Engineer: The target is a NUDIX hydrolase: MPRSLKTAEIEKNSHLDYFNIAVSVDCVIFGYDNKELKVLLIKSDLEEFTGLWSLLGDLVRLDEDIESAPYRVLKERTGLDDVYLDQVYTFGDLGRHPSGRVITTAYYSLIDIKHQLKLTHNELHWHKVNDIRKLAFDHKNILDRSLERLREQVMEHPIIFNLLPEKFSLRELQDLYQAILGVNLDRRNFRKKIAHKDWLLDLDEMENDVPHRPGKLYKAKTQFRKNPGKRKTNRAEARSLID

The starting minibinder is: GFEEFLRALREQYEKAEEALRRRGVDNFTFRYHAQIVEVMLRFLQWLVENGIVVFSEDIRVLIEKLEDFLERYVHGR

The predicted pose of the binder on its target:
Amino acid sequence: MPRSLKTAEIEKNSHLDYFNIAVSVDCVIFGYDNKELKVLLIKSDLEEFTGLWSLLGDLVRLDEDIESAPYRVLKERTGLDDVYLDQVYTFGDLGRHPSGRVITTAYYSLIDIKHQLKLTHNELHWHKVNDIRKLAFDHKNILDRSLERLREQVMEHPIIFNLLPEKFSLRELQDLYQAILGVNLDRRNFRKKIAHKDWLLDLDEMENDVPHRPGKLYKAKTQFRKNPGKRKTNRAEARSLID
Amino acid sequence: GFEEFLRALREQYEKAEEALRRRGVDNFTFRYHAQIVEVMLRFLQWLVENGIVVFSEDIRVLIEKLEDFLERYVHGR
Repeated sequence: MPRSLKTAEIEKNSHLDYFNIAVSVDCVIFGYDNKELKVLLIKSDLEEFTGLWSLLGDLVRLDEDIESAPYRVLKERTGLDDVYLDQVYTFGDLGRHPSGRVITTAYYSLIDIKHQLKLTHNELHWHKVNDIRKLAFDHKNILDRSLERLREQVMEHPIIFNLLPEKFSLRELQDLYQAILGVNLDRRNFRKKIAHKDWLLDLDEMENDVPHRPGKLYKAKTQFRKNPGKRKTNRAEARSLID
Repeated sequence: GFEEFLRALREQYEKAEEALRRRGVDNFTFRYHAQIVEVMLRFLQWLVENGIVVFSEDIRVLIEKLEDFLERYVHGR
């Protein structure tokens, strides 16, 4: 005899629904190179997504705070420590993961490709954000939402400098803003706006060995650079200083 | 019911073993099913400890098998 109607409803493929909701994190790791915004991707190892790329992610462990998980994922996959991370959104649509009920919290990170990361794994590749049509799972949606968040944040907070070397010209900074925002910016208007924000220190130095007229070099003021040491404290200080 | 719980637990274990064999211990599908096995195993152990279900020979064998599996491939790696 079948048990209750509730028990009978469990018998199909949904036995997992009563005992298994997993939480994961997915990391959108942005970088900038050759005037292009890029994201670090890995080949999917699931049969359902053979040949597709995915974001770097993992389950939140049973004994792990959710805010700790993206740092662990980045360290395990890339060797990076102490990177800028910001939470984007929680994605929980039914059926988003073929293995079962997985709710994921997305984070984005900003890294300087040229000076912060030397990839040691052949499975990790930088892709131009603008070239990406399709990713495994719902990861294209996660990427799009993360780009939207990045666009919002770079206008109001001094986080963009994580994508640049320590020293940069205003030309380089404008090129990066244009790559993130996807629009052309008027040079004069841009320079006026950036000067008003008072984020930069004039180094009284000039570019050298460039194929164009050398420009002045700048860096982000000290209070907007990451402090070594306590990861949570450093992010809280950065947000506090913006206010 | 309990019998349905045990079938679900065995199914999760079978899925974890399949993913392990085909893809390895670092595969997300393996980790997903293995974590479910761990959660369900702890619940089974709680049921036994509190006298809610009988600690039969079948249950003892299952618990030992799953503990060994988790020790080898989840906690010992």

Analyst: All structures and outcomes here are computed predictions, not measurements.

Engineer: Binder Gln12 has no stable contact, while Arg23 salt-bridges target Glu47 and hydrogen-bonds to the Asp45 backbone. Any binding penalty from Gln12Glu + Arg23Asn?

Analyst: None predicted, and no bonus either, so the starting design remains the incumbent. Glu12 grazes target Asn20, and Asn23 grazes target Asp45. The salt bridge appears dispensable.

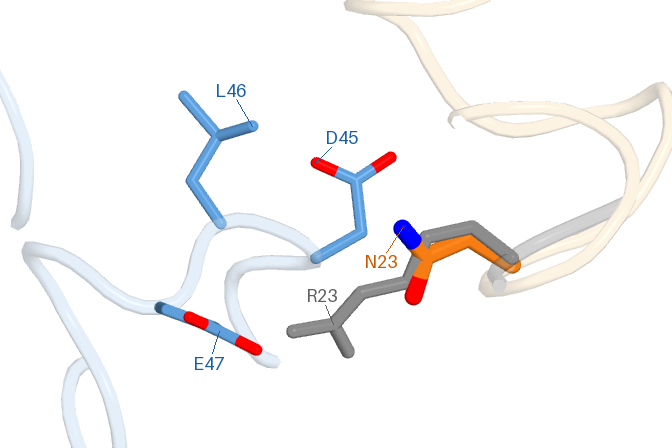
Arg23Asn near target Asp45, Leu46 and Glu47, with the old side chain gray, the new one orange and target residues blue. The close-ups each come from a single predicted structure, whose polar contacts are dashed; a bond that most other predictions lack is treated as absent in the text.

Engineer: Binder Phe5 rests on target Phe19. Tyr32 contacts target Ala22, Ser99, Gly100 and Val102 and hydrogen-bonds to the Arg101 backbone. How does Phe5Val + Tyr32Asp stack up against the incumbent?

Analyst: Far behind in predicted binding, with no reliable pose to inspect. Removing both rings, and putting a charge where one packed, may be too costly.

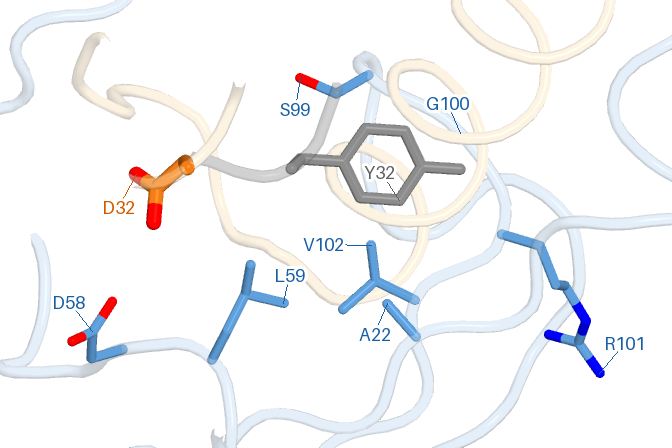
Tyr32Asp laid onto the earlier pose, near target Ala22, Ser99 and Val102.

Engineer: Binder Tyr13 has no lasting contact, and Met40 lies against target Phe19. Would Tyr13Leu + Met40Asn be expected to raise or lower binding?

Analyst: Raise it greatly, by prediction, making this candidate the incumbent. Leu13 has no lasting contact either, but Asn40 packs against target Tyr18 and Phe19 and hydrogen-bonds to the latter's backbone. The pose shifts, bringing binder Phe5 and Ala8 onto target Tyr18. An amide can pair with backbone as methionine cannot, a plausible explanation, though neither replacement is tested alone.

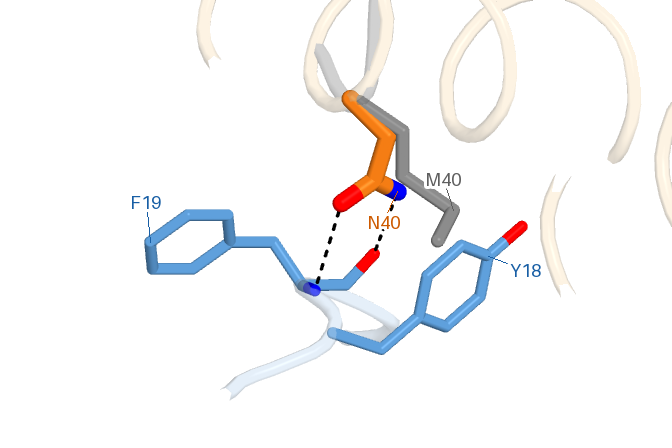
Met40Asn beside target Tyr18 and Phe19, with the old binder laid onto the new pose.

Engineer: Binder Gly1 brushes target Ser14, His15 and Leu16, and Asn40 holds that backbone bond. I need to at least match the incumbent. Does Gly1Ser + Asn40Met clear that bar?

Analyst: No, it is predicted to fall far short. Ser1 has no stable contact, and Met40 keeps only packing against target Phe19. Binder Phe5 and Ala8 leave target Tyr18, supporting the idea that Asn40 sets the pose.

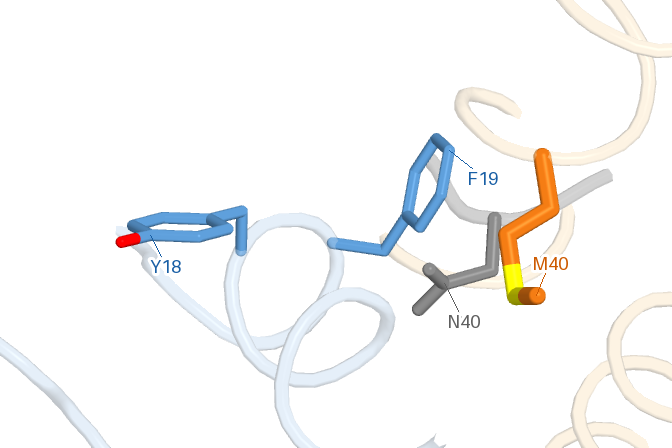
Asn40Met beside target Tyr18 and Phe19.

Engineer: Binder Gln12 now hydrogen-bonds to target Tyr18, and the packed Tyr32 to the backbones of target Asn20 and Arg101. Any penalty from Gln12Arg + Tyr32Ser?

Analyst: Yes, a large predicted penalty. Arg12 keeps its bond, but Ser32 only skims the surface the ring covered, and binder Thr29 loses its bond to target Ser99. Lost ring packing is the likeliest cause.

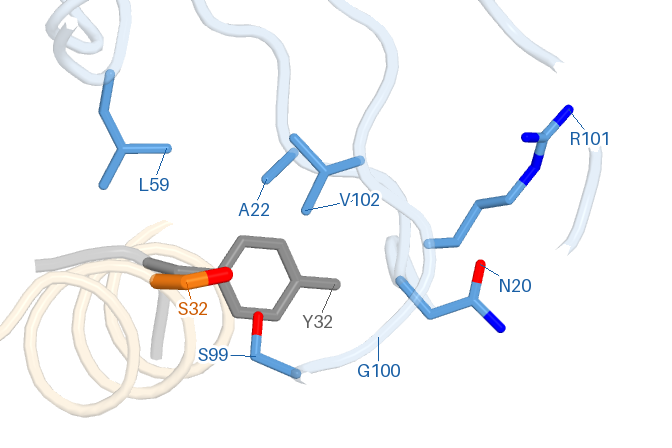
Tyr32Ser among target Ala22, Leu59, Ser99 and Val102.

Engineer: Binder Arg23 pairs with target Glu47, and Asn40 engages target Tyr18 and Phe19. How does Arg23Val + Asn40Pro compare with the incumbent?

Analyst: Far behind in the predictions, without a trustworthy pose. Proline lacks the side-chain amide and probably distorts the binder's second helix.

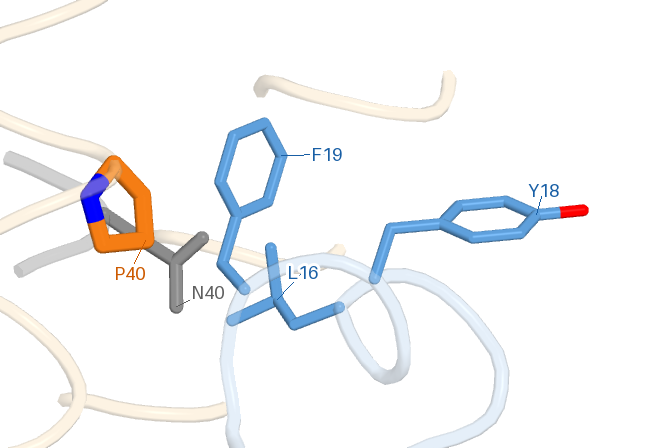
Asn40Pro near target Leu16, Tyr18 and Phe19.

Engineer: Binder Thr29 hydrogen-bonds to target Ser99, and Tyr32 supplies both packing and backbone bonds. Should Thr29Asp + Tyr32Phe raise or lower binding?

Analyst: Neither; expected binding is about unchanged, and the incumbent stays. Asp29 keeps the bond, while Phe32 covers much the same target surface without tyrosine's hydrogen bonds. The ring seems to matter more than its hydroxyl.

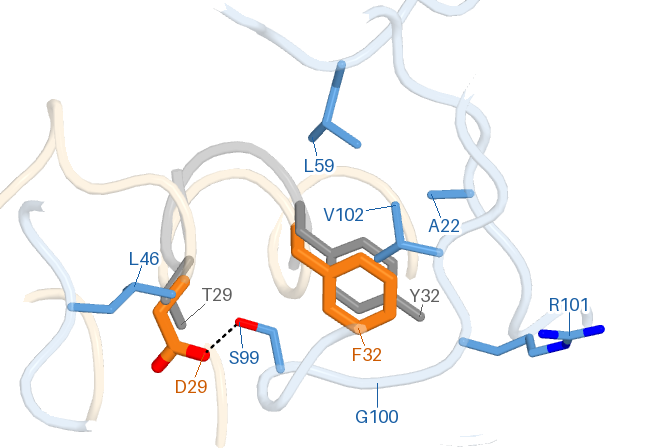
Thr29Asp + Tyr32Phe near target Ala22, Ser99, Arg101 and Val102.

Engineer: Binder Arg22 grazes target Glu47, which Arg23 salt-bridges. Is Arg22Tyr + Arg23Ser at least as good as the incumbent?

Analyst: Yes, a predicted match, though it isn't kept. Neither new residue holds a contact. Again the salt bridge seems to add little, perhaps because water competes for those charges.

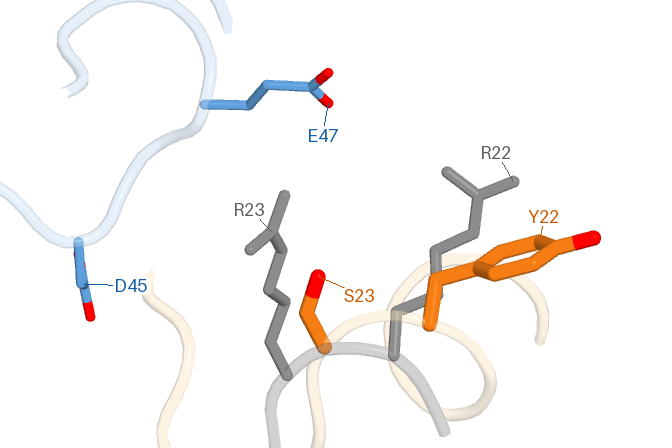
Arg22Tyr + Arg23Ser near target Asp45 and Glu47.

Engineer: Binder Gly1 lightly touches the target loop around Ser14, and Phe28 nestles against target Asp58, Leu59, His97 and Val102. Any penalty from Gly1Tyr + Phe28Ala?

Analyst: Yes, computed binding drops. Tyr1 rests on target Ser14, while Ala28 contacts target Leu46 instead of the ring's partners. A methyl group probably cannot fill that space.

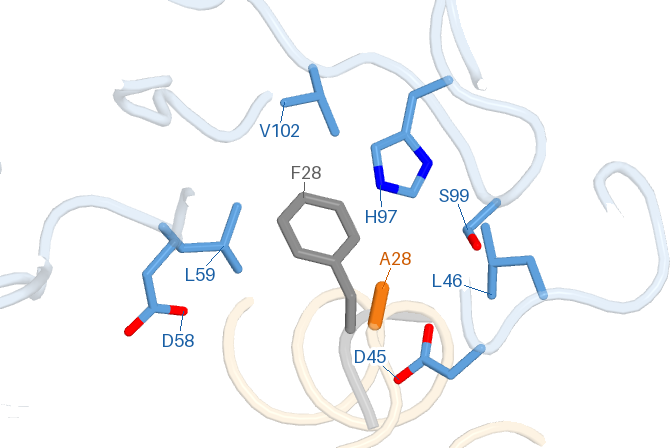
Phe28Ala among target Leu46, Asp58, Leu59, His97 and Val102.

Engineer: Binder Phe2 just reaches target Leu16, and Phe43 lies against target Leu16 and Phe19. How does Phe2Leu + Phe43Tyr stack up?

Analyst: Ahead on predicted binding, so it becomes the incumbent. Leu2 packs against target Glu11 and Leu16, while Tyr43 retains only target Phe19. Leucine may fit better at the start of the first helix, but the credit cannot be divided.

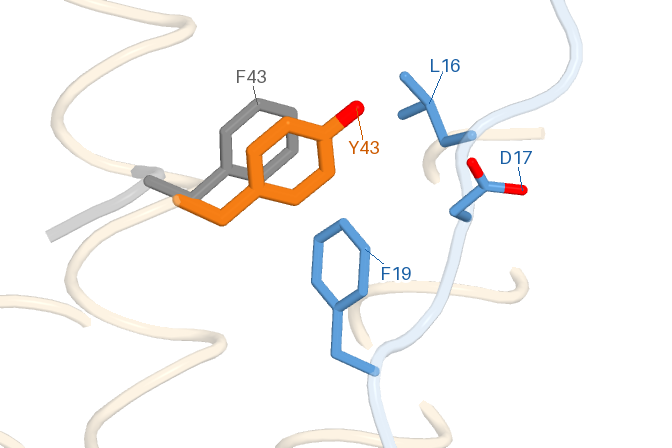
Phe43Tyr near target Leu16, Asp17 and Phe19.

Engineer: Binder Val39 contacts target Leu62, and loop residue Ile52 brushes target Thr7 and Glu11. Would Val39Ile + Ile52Tyr raise or lower binding?

Analyst: Neither, as modelled, so the incumbent stands. Ile39 adds target Phe19, and Tyr52 reaches target Ile10. Extra contacts do not necessarily bring a gain.

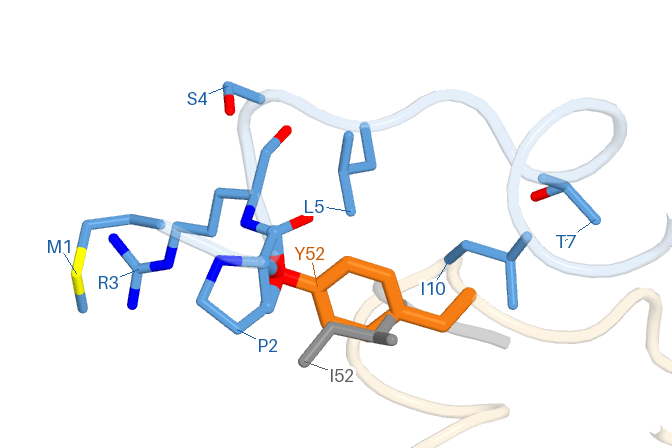
Ile52Tyr near target Ser4, Thr7 and Ile10.

Engineer: Binder Ile52 has those light contacts, and Asp68, in the third helix, has none that persist. Does Ile52Tyr + Asp68Glu meet the incumbent's standard?

Analyst: Yes, it is predicted to match it, without displacing it. Tyr52 leans on target Lys6 and Ile10, and Glu68 finds no steady partner. This loop position seems to tolerate a ring without needing one.

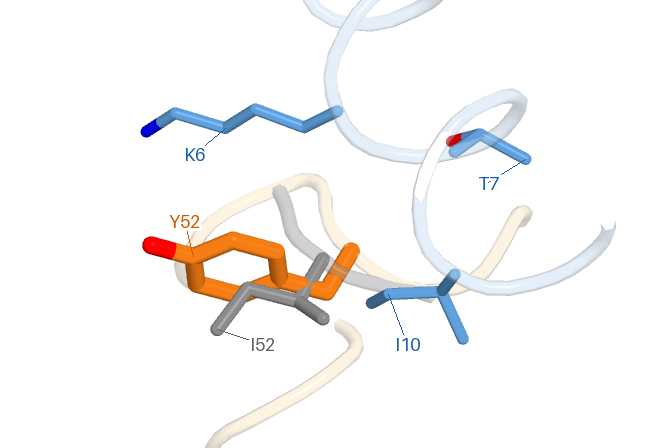
Ile52Tyr beside target Lys6, Thr7 and Ile10.

Engineer: Binder Leu2 sits against target Glu11 and Leu16, and Arg31 salt-bridges target Asp58. Any penalty from Leu2Ser + Arg31Glu?

Analyst: Yes, predicted binding weakens. Ser2 only grazes target Asn13 and Leu16, Glu31 grazes target Leu59, and several contacts with target Tyr18 disappear. Both reduced packing and an acid near target Asp58 could contribute.

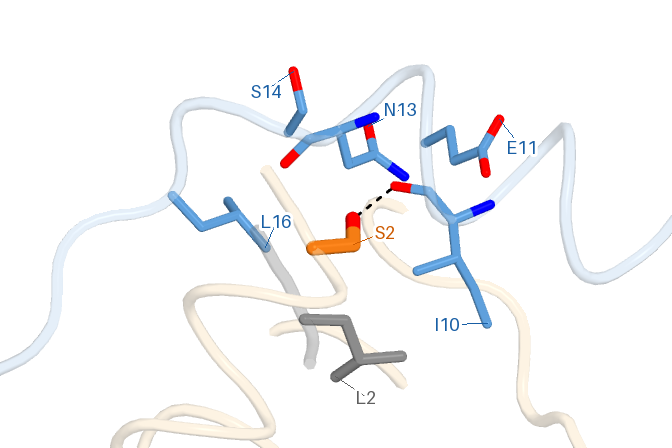
Leu2Ser near target Glu11, Asn13 and Leu16.

Engineer: Binder His33 skims target Ser99, and Val53 skims target Thr7 and Glu11. Where does His33Gln + Val53Tyr stand against the incumbent?

Analyst: Behind it, by prediction. Gln33 still skims target Ser99, and Tyr53 brushes target Asp17, which explains little. The cost may be indirect: binder Leu2 and Phe5 lose target Leu16, and Ala8 loses its bond to target Tyr18.

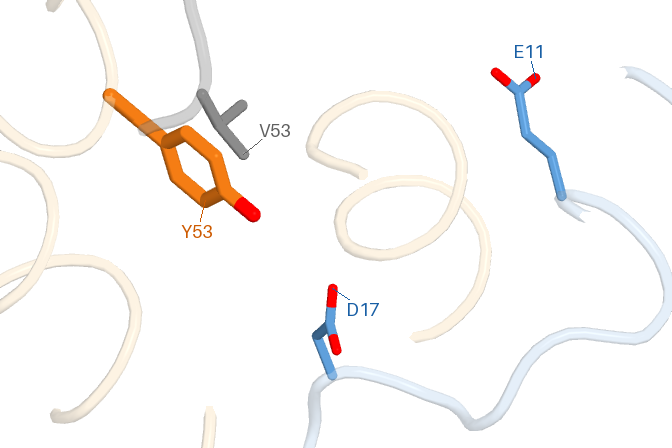
Val53Tyr near target Glu11 and Asp17.

Engineer: Binder Tyr32 still covers the target patch around Ala22 and Val102, and Val53 makes only those glancing contacts. Would Tyr32Ser + Val53Arg raise or lower binding?

Analyst: Lower it sharply, the predictions say. Ser32 packs only against target Leu59, and Arg53 grazes target Thr7. Both candidates carrying Ser32 suffer, with different accompanying replacements, which points to the missing ring.

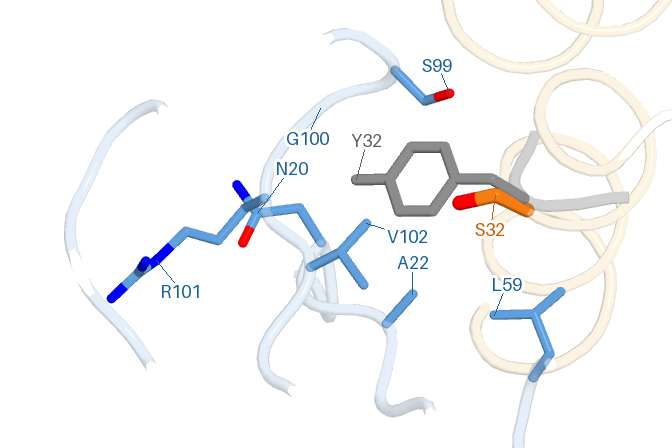
Tyr32Ser among target Asn20, Ala22, Leu59 and Val102.

Engineer: Binder Phe28 contacts target Asp58, Leu59, His97 and Val102, and Glu38 rests on target Leu62. Does Phe28His + Glu38Trp at least equal the incumbent?

Analyst: No, its computed binding falls far short. Trp38 keeps the same partner, but His28 moves to target Asp45 and Leu46, hydrogen-bonding to the former. The more polar ring apparently fails to hold phenylalanine's site, although tryptophan's bulk may also matter.

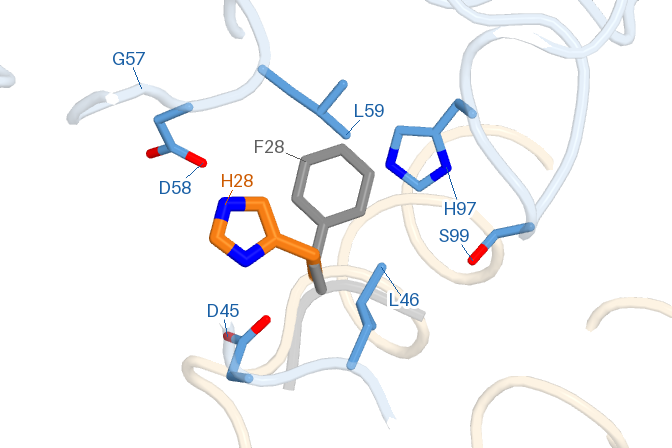
Phe28His near target Asp45, Leu46, Asp58, Leu59 and His97.

Engineer: Which design is best overall?

Analyst: The one carrying Phe2Leu + Tyr13Leu + Met40Asn + Phe43Tyr, with a confidently modelled interface and far better predicted binding than the start: GLEEFLRALREQLEKAEEALRRRGVDNFTFRYHAQIVEVNLRYLQWLVENGIVVFSEDIRVLIEKLEDFLERYVHGR

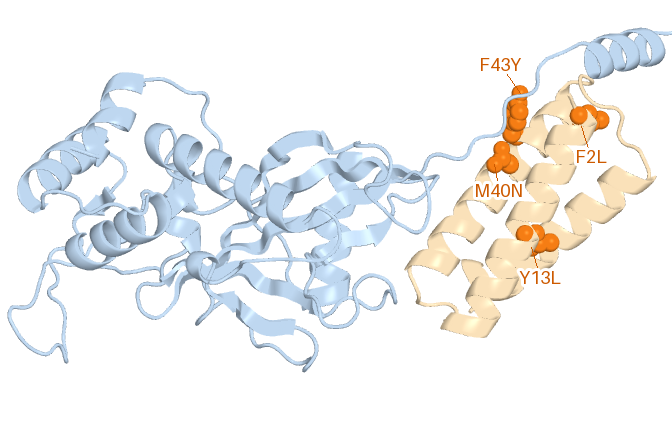
The final complex, target pale blue and binder pale orange, with side chains that differ from the start as orange spheres.

Engineer: What does this target want from a binder?

Analyst: Replacements come in pairs here, so individual roles are inferred. Along the binder's second helix, the predictions favor phenylalanine at 28 against target Leu59, His97 and Val102, tyrosine or phenylalanine at 32 against target Ala22 and Ser99 through Val102, and asparagine at 40 to bond with the target's Phe19 backbone. They also lean toward binder Leu2 against target Leu16, together with Tyr43 on target Phe19, and a positive Arg31 facing target Asp58. Binder positions 22, 23 and 52 look tolerant.

They disfavor small or more polar residues at 28, losing the ring at 32, methionine or proline at 40, serine at 2 combined with an acid at 31, and changes that pull the first helix's packing away from target Leu16 and Tyr18.